Student: How does an antibody grip a site that mixes exposed strand backbone with nonpolar and charged side chains? The target is a saccharopine dehydrogenase-like C-terminal domain-containing protein from Actinomycetes.

Target: MAFFGGLGDLLAIAAMGDWTAADEVHVAYGLSSWRPTAGTRAAGTVSRERRDGRRVRFTGGKLEYHRDALPSLTWTFPEPMGVRPVLGEFSMADVVTIPSHLAVPEVRSYMTVEAAEDLSAPDTPAPAAADERGRSDQTFLVDVVVRSGGRERRATASGRDIYAVSAPLAVEAVGRILTGRTRTTGMAAAGEMFDAADFLHALAAHLSFDLCR

Starting antibody Fv: VH: EVQLQESGPSLVKPSQTLSLTCSVTGDSVSRNSWSWIRKFPGNKLEYMGYIDPDDNIDYHPSLKSRISITRDTSKNQHYLQLSSVTTEDTATYYCANNLLAYWGEGTLVTVSA VL: DIVLTQSPATLSVTPGDSVSLSCRASQSIYDNLHWYQQKSHESPRLLIKYTSKLLSGIPSRFSGSGSGTDFTLSINSVETEDFGMYFCQQNKKLPLTFGGGTKLEIK

Predicted structure:
């Protein structure tokens, strides 16, 4: 379970609530900066090589590979992030994991331009601790919008240092598996395996979130 | 390299509709968001609105009843229409990208009888 | 609408002087403040985004600081090409708004 692909999936399920299907799911990542670890860079390189340099999006109920330039648009995040330019159709695990278990023909991920530029720069330094606990000063918001039949529901999570949140996510997931608090057995997406709202509330020491519309 | 160029009439009569074209080179109108801004005499800048790749629109509330922003992806152009103009709409009109980092050259539009 | 108030309206200086231009927001905009330069007969040019992030190609004599409601653009050792209008702009919320501008002119 990683920050990317795990948290977005849980938020999507929480936003769905009692809906069993939706027309669209949008997952927007509002990062103040993105200083990738060596592992993140290596994973990105392998993913690009396996895709032959192509980008991915989920549209029309299918995973689509393409070489189009990413769309640039505006996303209004909750405070303090505010109105930010984002790159749409960003190639994230969400466009694979969410439609693997939700009946949704359109899944789009978005990344703030500032974070995308940080990731692309070859000389971007690795994360640096900014406090006594080794956490960086990076802030993040994950803003998930689900739409169906002209209606919209939203779930948001925020916090500090995306890499510092990954371990609590993994520990919670392992704890639930070991105690039988899962909806499935074997390997599954986080939103499929767990009660999303309950899982997210268990992480309240690490995340601030708003699971209401 | 992204370049933006405004075109349209430099003189419009009161009560008419102001229509401007923004031609884009070096980027795709269909995959990006595009904005309009105007600069009044006296150096006051006003953000007017934008259109995004999904045809979602945001307009400045003071203009909402009179403004229309549209696009033609086959021509790689986007357009501003402002209806029922008055002399107070005299300004230099600019198109810009979503980030307001790239601006066109601007075109002065005078509203006068 | 978030109102941005720039001061002074006009600043007359000699090349080589160092100057500071003020922008004040009607409510906290956190770091969502950007600075533009507009010279006569030219389009606005983005200098600084998010309070202090200098754009590529902008001279290092320009810098930005502040947070919340009070922001400053500083020019160390003004050069002749720096004369013109300077605007601040916020992106905390829609509609995006600009300050009234500061004219930097030769003394």
């Amino acid at each position: 379970m990683a920050f990317f692909g795990g948290l977005g999936d849980l938020l999507a399920i929480a936003a769905m609530g009692d809906w069993t299907a939706a027309d669209e799911v949008h997952v927007a990542y509002g990062l103040s900066s993105w200083r990738p670890t060596a592992g993140t860079r290596a994973a990105g390189t392998v993913s690009r090589e396996r895709r032959d340099g192509r980008r991915v999006r989920f549209t029309g109920g299918k995973l689509e590979y393409h070489r189009d330039a990413l769309p640039s648009l505006t996303w209004t995040f909750p405070e303090p992030m505010g109105v930010r330019p984002v790159l749409g159709e960003f190639s994230m695990a969400d466009v694979v994991t969410i439609p693997s278990h939700l009946a949704v023909p359109e899944v789009r991920s978005y990344m703030t331009v500032e974070a995308a530029e940080d990731l692309s720069a070859p000389d971007t330094p690795a994360p640096a601790a900014a406090d006594e606990r080794g956490r960086s000063d990076q802030t993040f918001l994950v803003d998930v919008v689900v739409r169906s039949g002209g209606r919209e529901r939203r779930a948001t999570a925020s916090g500090r240092d995306i890499y510092a949140v990954s371990a609590p996510l993994a520990v919670e997931a392992v704890g639930r598996i070991l105690t039988g608090r899962t909806r499935t057995t074997g390997m599954a997406a986080a939103g499929e395996m767990f009660d999303a709202a309950d899982f997210l509330h268990a992480l309240a020491a690490h995340l601030s979130f708003d699971l209401c519309r | 390299e992204v370049q933006l160029q405004e075109s349209g009439p430099s003189l419009v009569k009161p009560s008419q509709t102001l229509s401007l074209t923004c031609s884009v080179t070096g980027d795709s109108v269909s995959r990006n968001s595009w904005s309009w801004i105007r600069k009044f005499p006296g150096n006051k800048l006003e953000y007017m609105g934008y259109i995004d790749p999904d045809d979602n629109i945001d307009y400045h509330p003071s203009l909402k009843s009179r403004i229309s922003i549209t696009r033609d992806t086959s021509k790689n152009q986007h357009y501003l229409q402002l209806s029922s103009v008055t002399t107070e709409d005299t300004a230099t009109y600019y198109c810009a990208n979503n980030l307001l980092a790239y601006w066109g050259e601007g075109t002065l539009v005078t509203v006068s009888a | 609408d978030i109102v941005l108030t720039q001061s002074p309206a006009t600043l007359s200086v000699t090349p080589g002087d160092s100057v500071s231009l003020s922008c004040r927001a009607s409510q906290s905009i956190y770091d969502n403040l950007h600075w533009y330069q507009q010279k006569s007969h030219e389009s606005p040019r983005l200098l600084i985004k998010y309070t202090s992030k200098l754009l590529s190609g902008i001279p290092s004599r320009f810098s930005g600081s502040g947070s919340g409601t009070d922001f400053t653009l500083s020019i160390n050792s003004v050069e002749t090409e720096d004369f013109g209008m300077y605007f601040c702009q916020q992106n905390k919320k829609l509609p995006l708004t600009f300050g009234g501008g500061t004219k930097l002119e030769i003394k």

Tutor: It must replace the hydrogen bonds those polar groups make with water while fitting the nonpolar surface. All structures and outcomes here are computed, not measured. Numbering is sequential along each chain. Antibody residues are labelled heavy or light, and unlabelled ones are the target's.

Student: Heavy R31 touches P71 and hydrogen-bonds to A69 and S72; light N91 hydrogen-bonds to V83. Should I expect heavy R31S with light N91V to leave binding intact, or change it?

Tutor: Expect a change for the better, making this the best design so far. Both positions keep only their backbone-to-backbone bonds, to S72 and V83, while heavy N32 and heavy Y50 lose contacts. Those losses don't explain the gain.

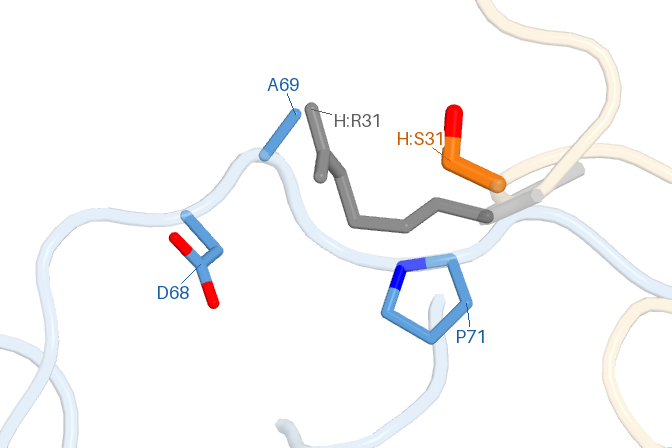
Heavy R31S near D68, A69 and P71, with the old side chain gray, the new one orange and target residues blue. Throughout, dashed lines are the polar contacts of just the one model drawn; the text counts only contacts that most of the models share.

Student: Heavy S33 hydrogen-bonds to S72, light K49 forms a salt bridge with E114, and light L96 touches V83. Say whether combining heavy S33V, light K49R and light L96V raises binding.

Tutor: It doesn't; predicted binding falls sharply. No reliable bound arrangement emerges, so the responsible replacement is unclear.

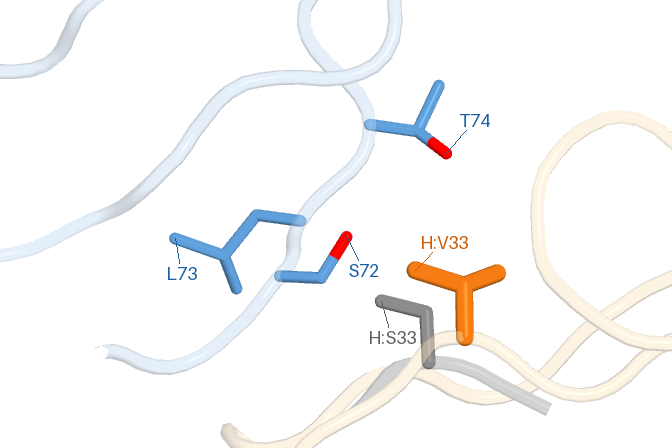
Heavy S33V near S72, L73 and T74.

Student: Light K92 forms a salt bridge with E79, and light L94 rests against V83. Are light K92T and light L94S likely to reinforce the interaction?

Tutor: No, they likely leave it as is, and neither is kept. Threonine still touches E79, serine has no steady contact, and light Y50 gains a bond to V83's backbone. That salt bridge appears dispensable.

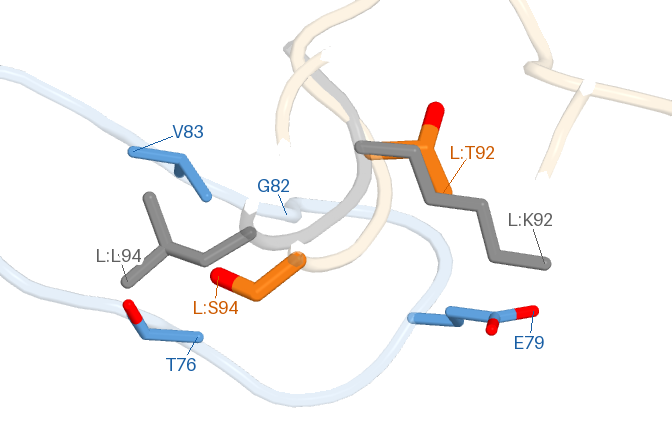
Light K92T and light L94S near T76, E79, G82 and V83.

Student: Heavy P53 lies against P71, and light K92 still pairs with E79. Classify heavy P53A with light K92L as affinity-enhancing, affinity-reducing or neutral.

Tutor: Affinity-enhancing in the model, and both are carried forward. Each keeps its packing and adds a backbone bond, alanine to S72 and leucine to V83. Heavy Y50 now touches T74, and heavy D52 and heavy D54 touch L73, although heavy S33 and heavy N98 lose bonds. Removing proline frees a backbone NH and may let the loop resettle, but either replacement could contribute.

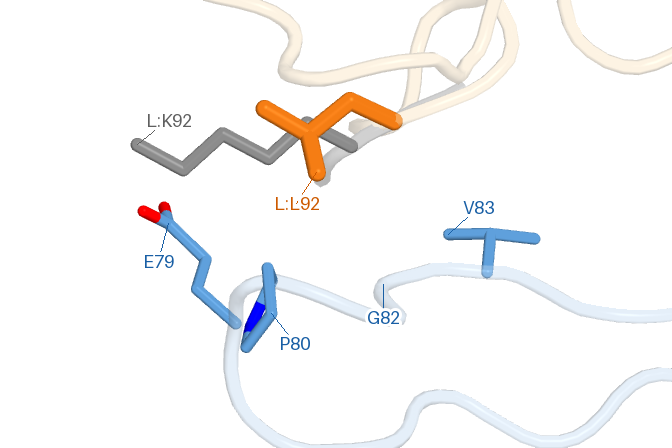
Light K92L near E79, P80, G82 and V83.

Student: Heavy D54 touches L73; light Y30 covers E79 and P80 and hydrogen-bonds to E79. Imagine the best design so far with heavy D54F and light Y30P. How would affinity compare?

Tutor: Predicted affinity is lower. Phenylalanine reaches P71 and L73, but proline touches only P80. Losing the aromatic ring against E79 may outweigh the added packing.

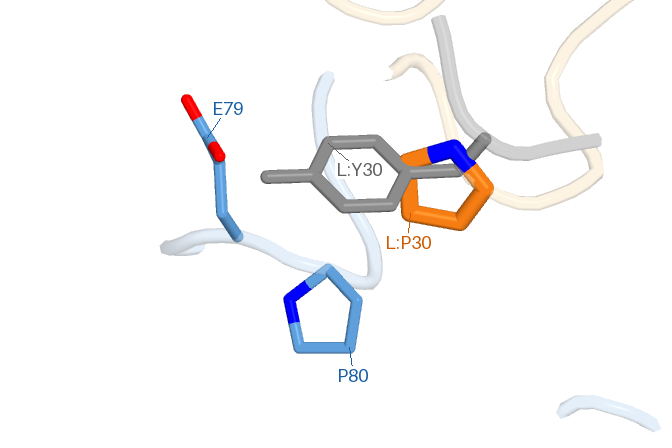
Light Y30P near E79 and P80.

Student: Light K53 pairs with E114, light L92 contacts E79 and V83, and light L94 grazes V83. Should I expect light K53H, light L92W and light L94Y to change binding?

Tutor: Yes, for the worse, by prediction. Tryptophan spreads from E79 to G82 and tyrosine meets T74 and V83, but histidine only brushes S32 and E114. Losing its predecessor's salt bridge, plus one from light K93 to E79, may cost more than the bulk supplies.

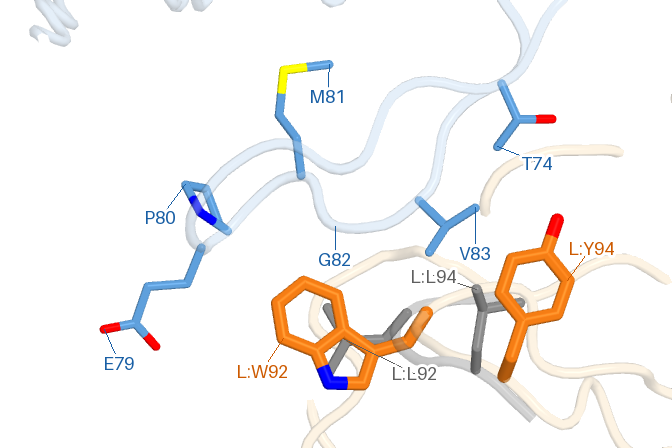
Light L92W and light L94Y near T74, E79, P80, M81, G82 and V83.

Student: Light N32 hydrogen-bonds to R84 and P80's backbone, while light K53 pairs with E114. Say whether light N32I with light K53R raises binding.

Tutor: It doesn't; modelled binding is far weaker, with no dependable pose. Isoleucine's side chain cannot make asparagine's hydrogen bonds, a plausible cause, though arginine may contribute.

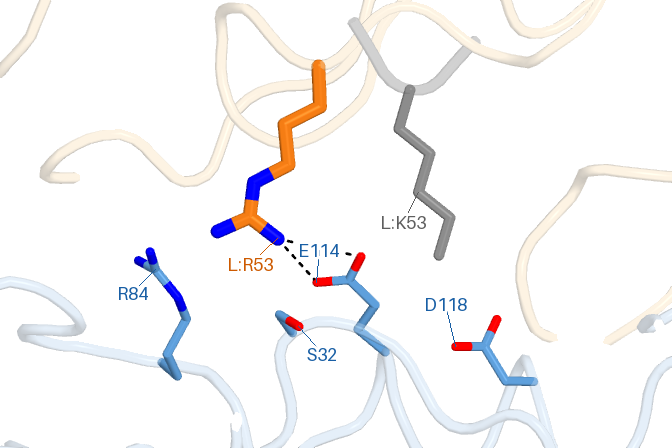
Light K53R near target S32, R84, E114 and D118.

Student: Heavy A53 contacts P71 and S72, and light N32 links P80 and R84. Are heavy A53N and light N32E likely to reinforce the interaction?

Tutor: No, it is predicted to be severely undermined, and the complex is uncertain. Glutamate cannot donate a side-chain hydrogen bond to P80's carbonyl, and asparagine may crowd the heavy loop; either could matter.

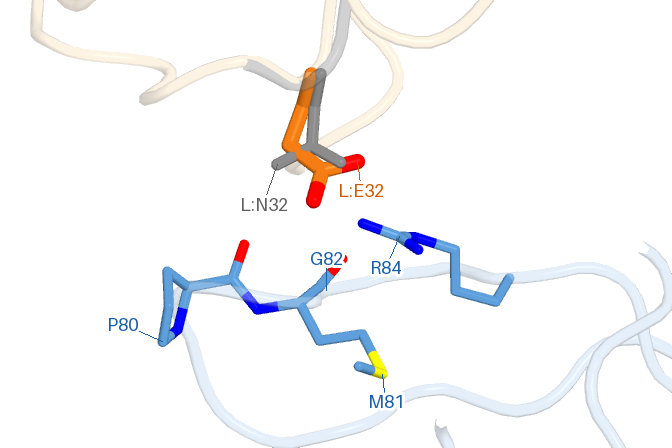
Light N32E, laid onto the earlier design's pose, near P80, M81, G82 and R84.

Student: Heavy A53 touches P71 and bonds to S72's backbone; light V91 now only grazes V83. How would you classify heavy A53L with light V91I?

Tutor: As strongly affinity-reducing in the model. Isoleucine makes a backbone bond to V83, and leucine touches P71 and L73 but loses the S72 bond. Heavy S33 regains one, yet heavy Y50, heavy D52 and heavy D54 lose their packing. Leucine's bulk may displace that loop.

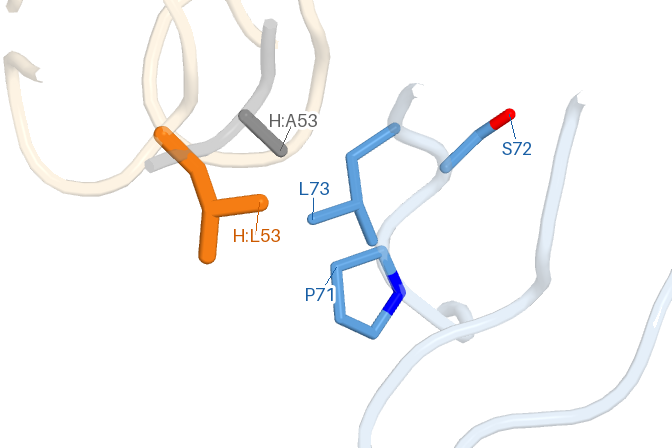
Heavy A53L near P71, S72 and L73.

Student: Heavy D52 touches L73, and light Y30 covers E79 and P80. How would a candidate differing only by heavy D52L and light Y30Q compare?

Tutor: Its computed affinity is lower. Leucine shifts to T74, glutamine retains only P80, and heavy A53 loses its S72 bond. Both a disturbed heavy loop and the missing ring could be responsible.

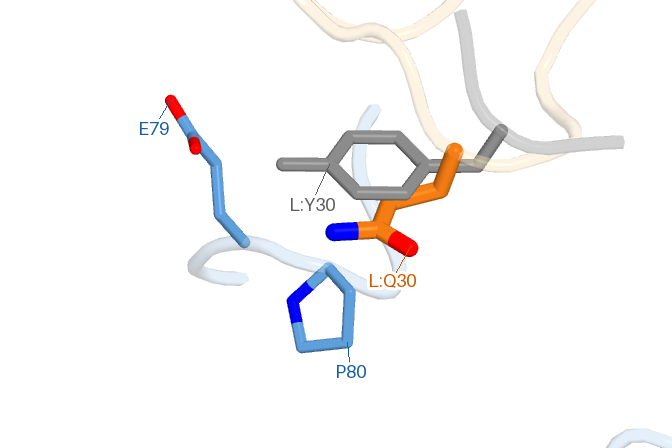
Light Y30Q near E79 and P80.

Student: Heavy N32 brushes S72, heavy A53 contacts P71 and S72, and light V91 grazes V83. Should I expect heavy N32G, heavy A53P and light V91N to leave binding intact, or change it?

Tutor: Expect it intact, so the best design so far stands. Glycine still brushes S72. Proline loses the S72 bond, but asparagine bonds to V83, and heavy S33 and heavy N98 recover bonds to the strand. These exchanges may cancel.

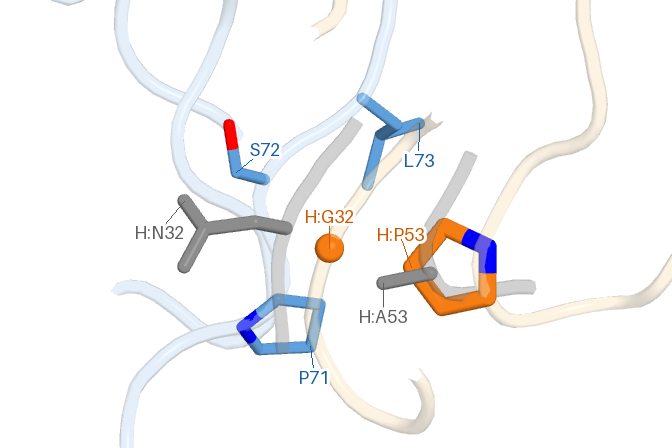
Heavy A53P and heavy N32G near P71, S72 and L73.

Student: Light Y30 hydrogen-bonds to E79, while light D31 and light L94 skim R84 and V83 respectively. Say whether light Y30F, light D31S and light L94N raise binding.

Tutor: They don't; predicted binding is flat, and none is kept. Serine has no steady contact and asparagine skims V83. Phenylalanine covers E79 and P80 without the hydrogen bond, suggesting the ring matters more than the hydroxyl.

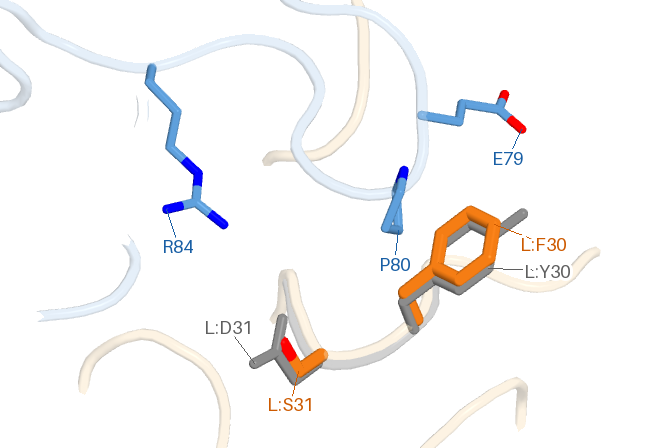
Light Y30F and light D31S near E79, P80 and R84.

Student: Heavy N32 brushes S72 and heavy D52 touches L73. Are heavy N32E and heavy D52E likely to reinforce the interaction?

Tutor: No, it is modelled as about the same, and neither is kept. Heavy E32 remains marginal, while heavy E52 adds hydrogen bonds to T74. The cost of stripping water from a carboxylate may offset them.

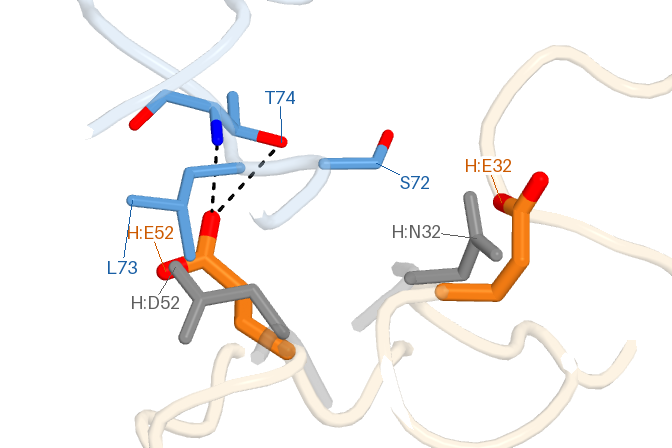
Heavy D52E and heavy N32E near S72, L73 and T74.

Student: Heavy S33 touches S72, heavy D55 has no steady contact, and heavy L99 rests on P85. Classify the candidate with heavy S33Q, heavy D55E and heavy L99T.

Tutor: Affinity-enhancing by prediction, so it becomes the best design so far. Glutamine lies along S72 and L73 and hydrogen-bonds to T74's backbone and side chain. Glutamate makes no steady contact, threonine keeps P85, and heavy N98 gains P85 packing and a bond to L73's backbone. Glutamine's long, uncharged reach plausibly helps, though its effect isn't isolated.

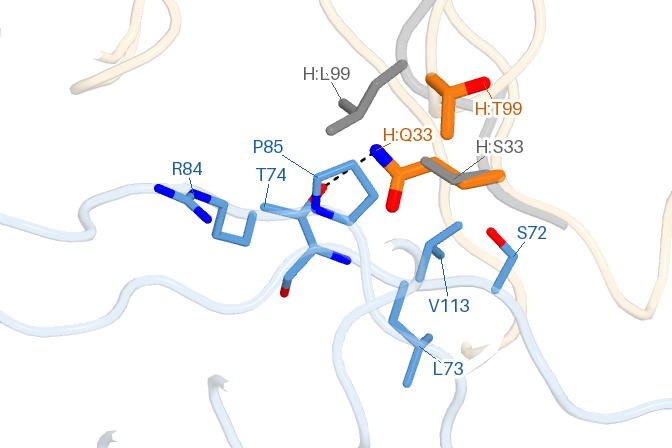
Heavy S33Q and heavy L99T near S72, L73, T74, R84, P85 and V113.

Student: Heavy Q33 spans S72 to T74; heavy N98 bonds to S72 and L73 and touches P85. How would affinity compare with heavy Q33S and heavy N98D?

Tutor: Predicted affinity is far lower, with no trustworthy pose. Earlier designs tolerate heavy S33, so suspicion falls on aspartate, which replaces a hydrogen-bond donor with a charge beside the target's backbone.

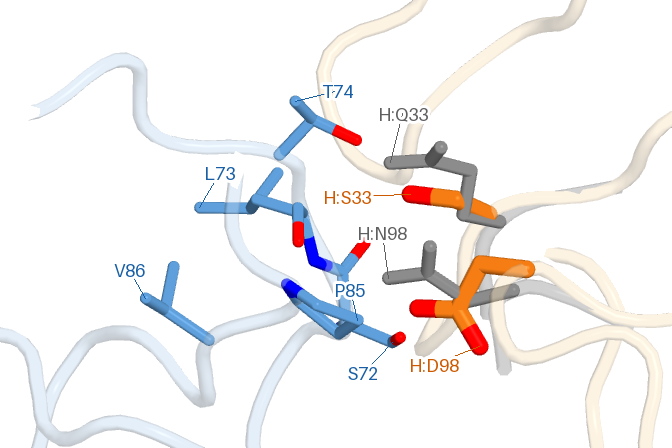
Heavy N98D and heavy Q33S, laid onto the earlier design's pose, near S72, L73, T74, P85 and V86.

Student: Which design is best overall?

Tutor: The one carrying heavy R31S, S33Q, P53A, D55E and L99T with light N91V and K92L. Its interface is confidently modelled, and its predicted binding is far better than the starting antibody's.

Final design: VH: EVQLQESGPSLVKPSQTLSLTCSVTGDSVSSNQWSWIRKFPGNKLEYMGYIDADENIDYHPSLKSRISITRDTSKNQHYLQLSSVTTEDTATYYCANNTLAYWGEGTLVTVSA VL: DIVLTQSPATLSVTPGDSVSLSCRASQSIYDNLHWYQQKSHESPRLLIKYTSKLLSGIPSRFSGSGSGTDFTLSINSVETEDFGMYFCQQVLKLPLTFGGGTKLEIK

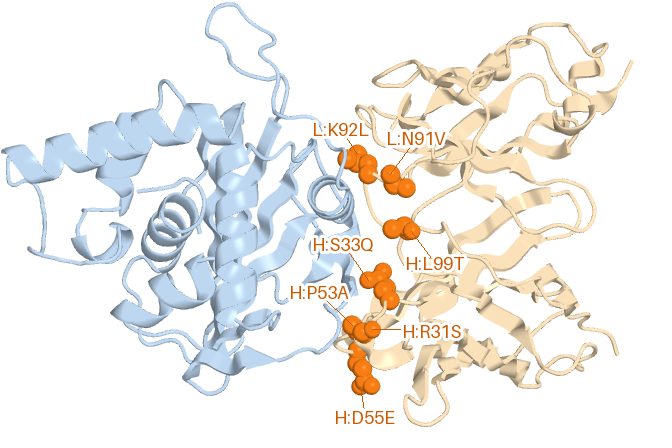
The final complex, with target pale blue, antibody pale orange and side chains that differ from the start as orange spheres.

Student: What does this target want from a binder?

Tutor: Because replacements come in groups, single-position lessons are inferences. Along S72 to T74, the predictions favor neutral amides at heavy 33 and heavy 98, backbone pairing from heavy 31, and a compact residue at heavy 53.

Around E79 to R84, they favor an aromatic ring at light 30, asparagine at light 32 and a moderately sized residue such as leucine at light 92. Lysines at light 49 and light 53 meet the acidic helix around E114, and light K93 meets E79.

They disfavor bulk at heavy 53, acids at heavy 98 or light 32, and trading away several polar bonds for nonpolar packing. More contacts alone do not mean stronger predicted binding.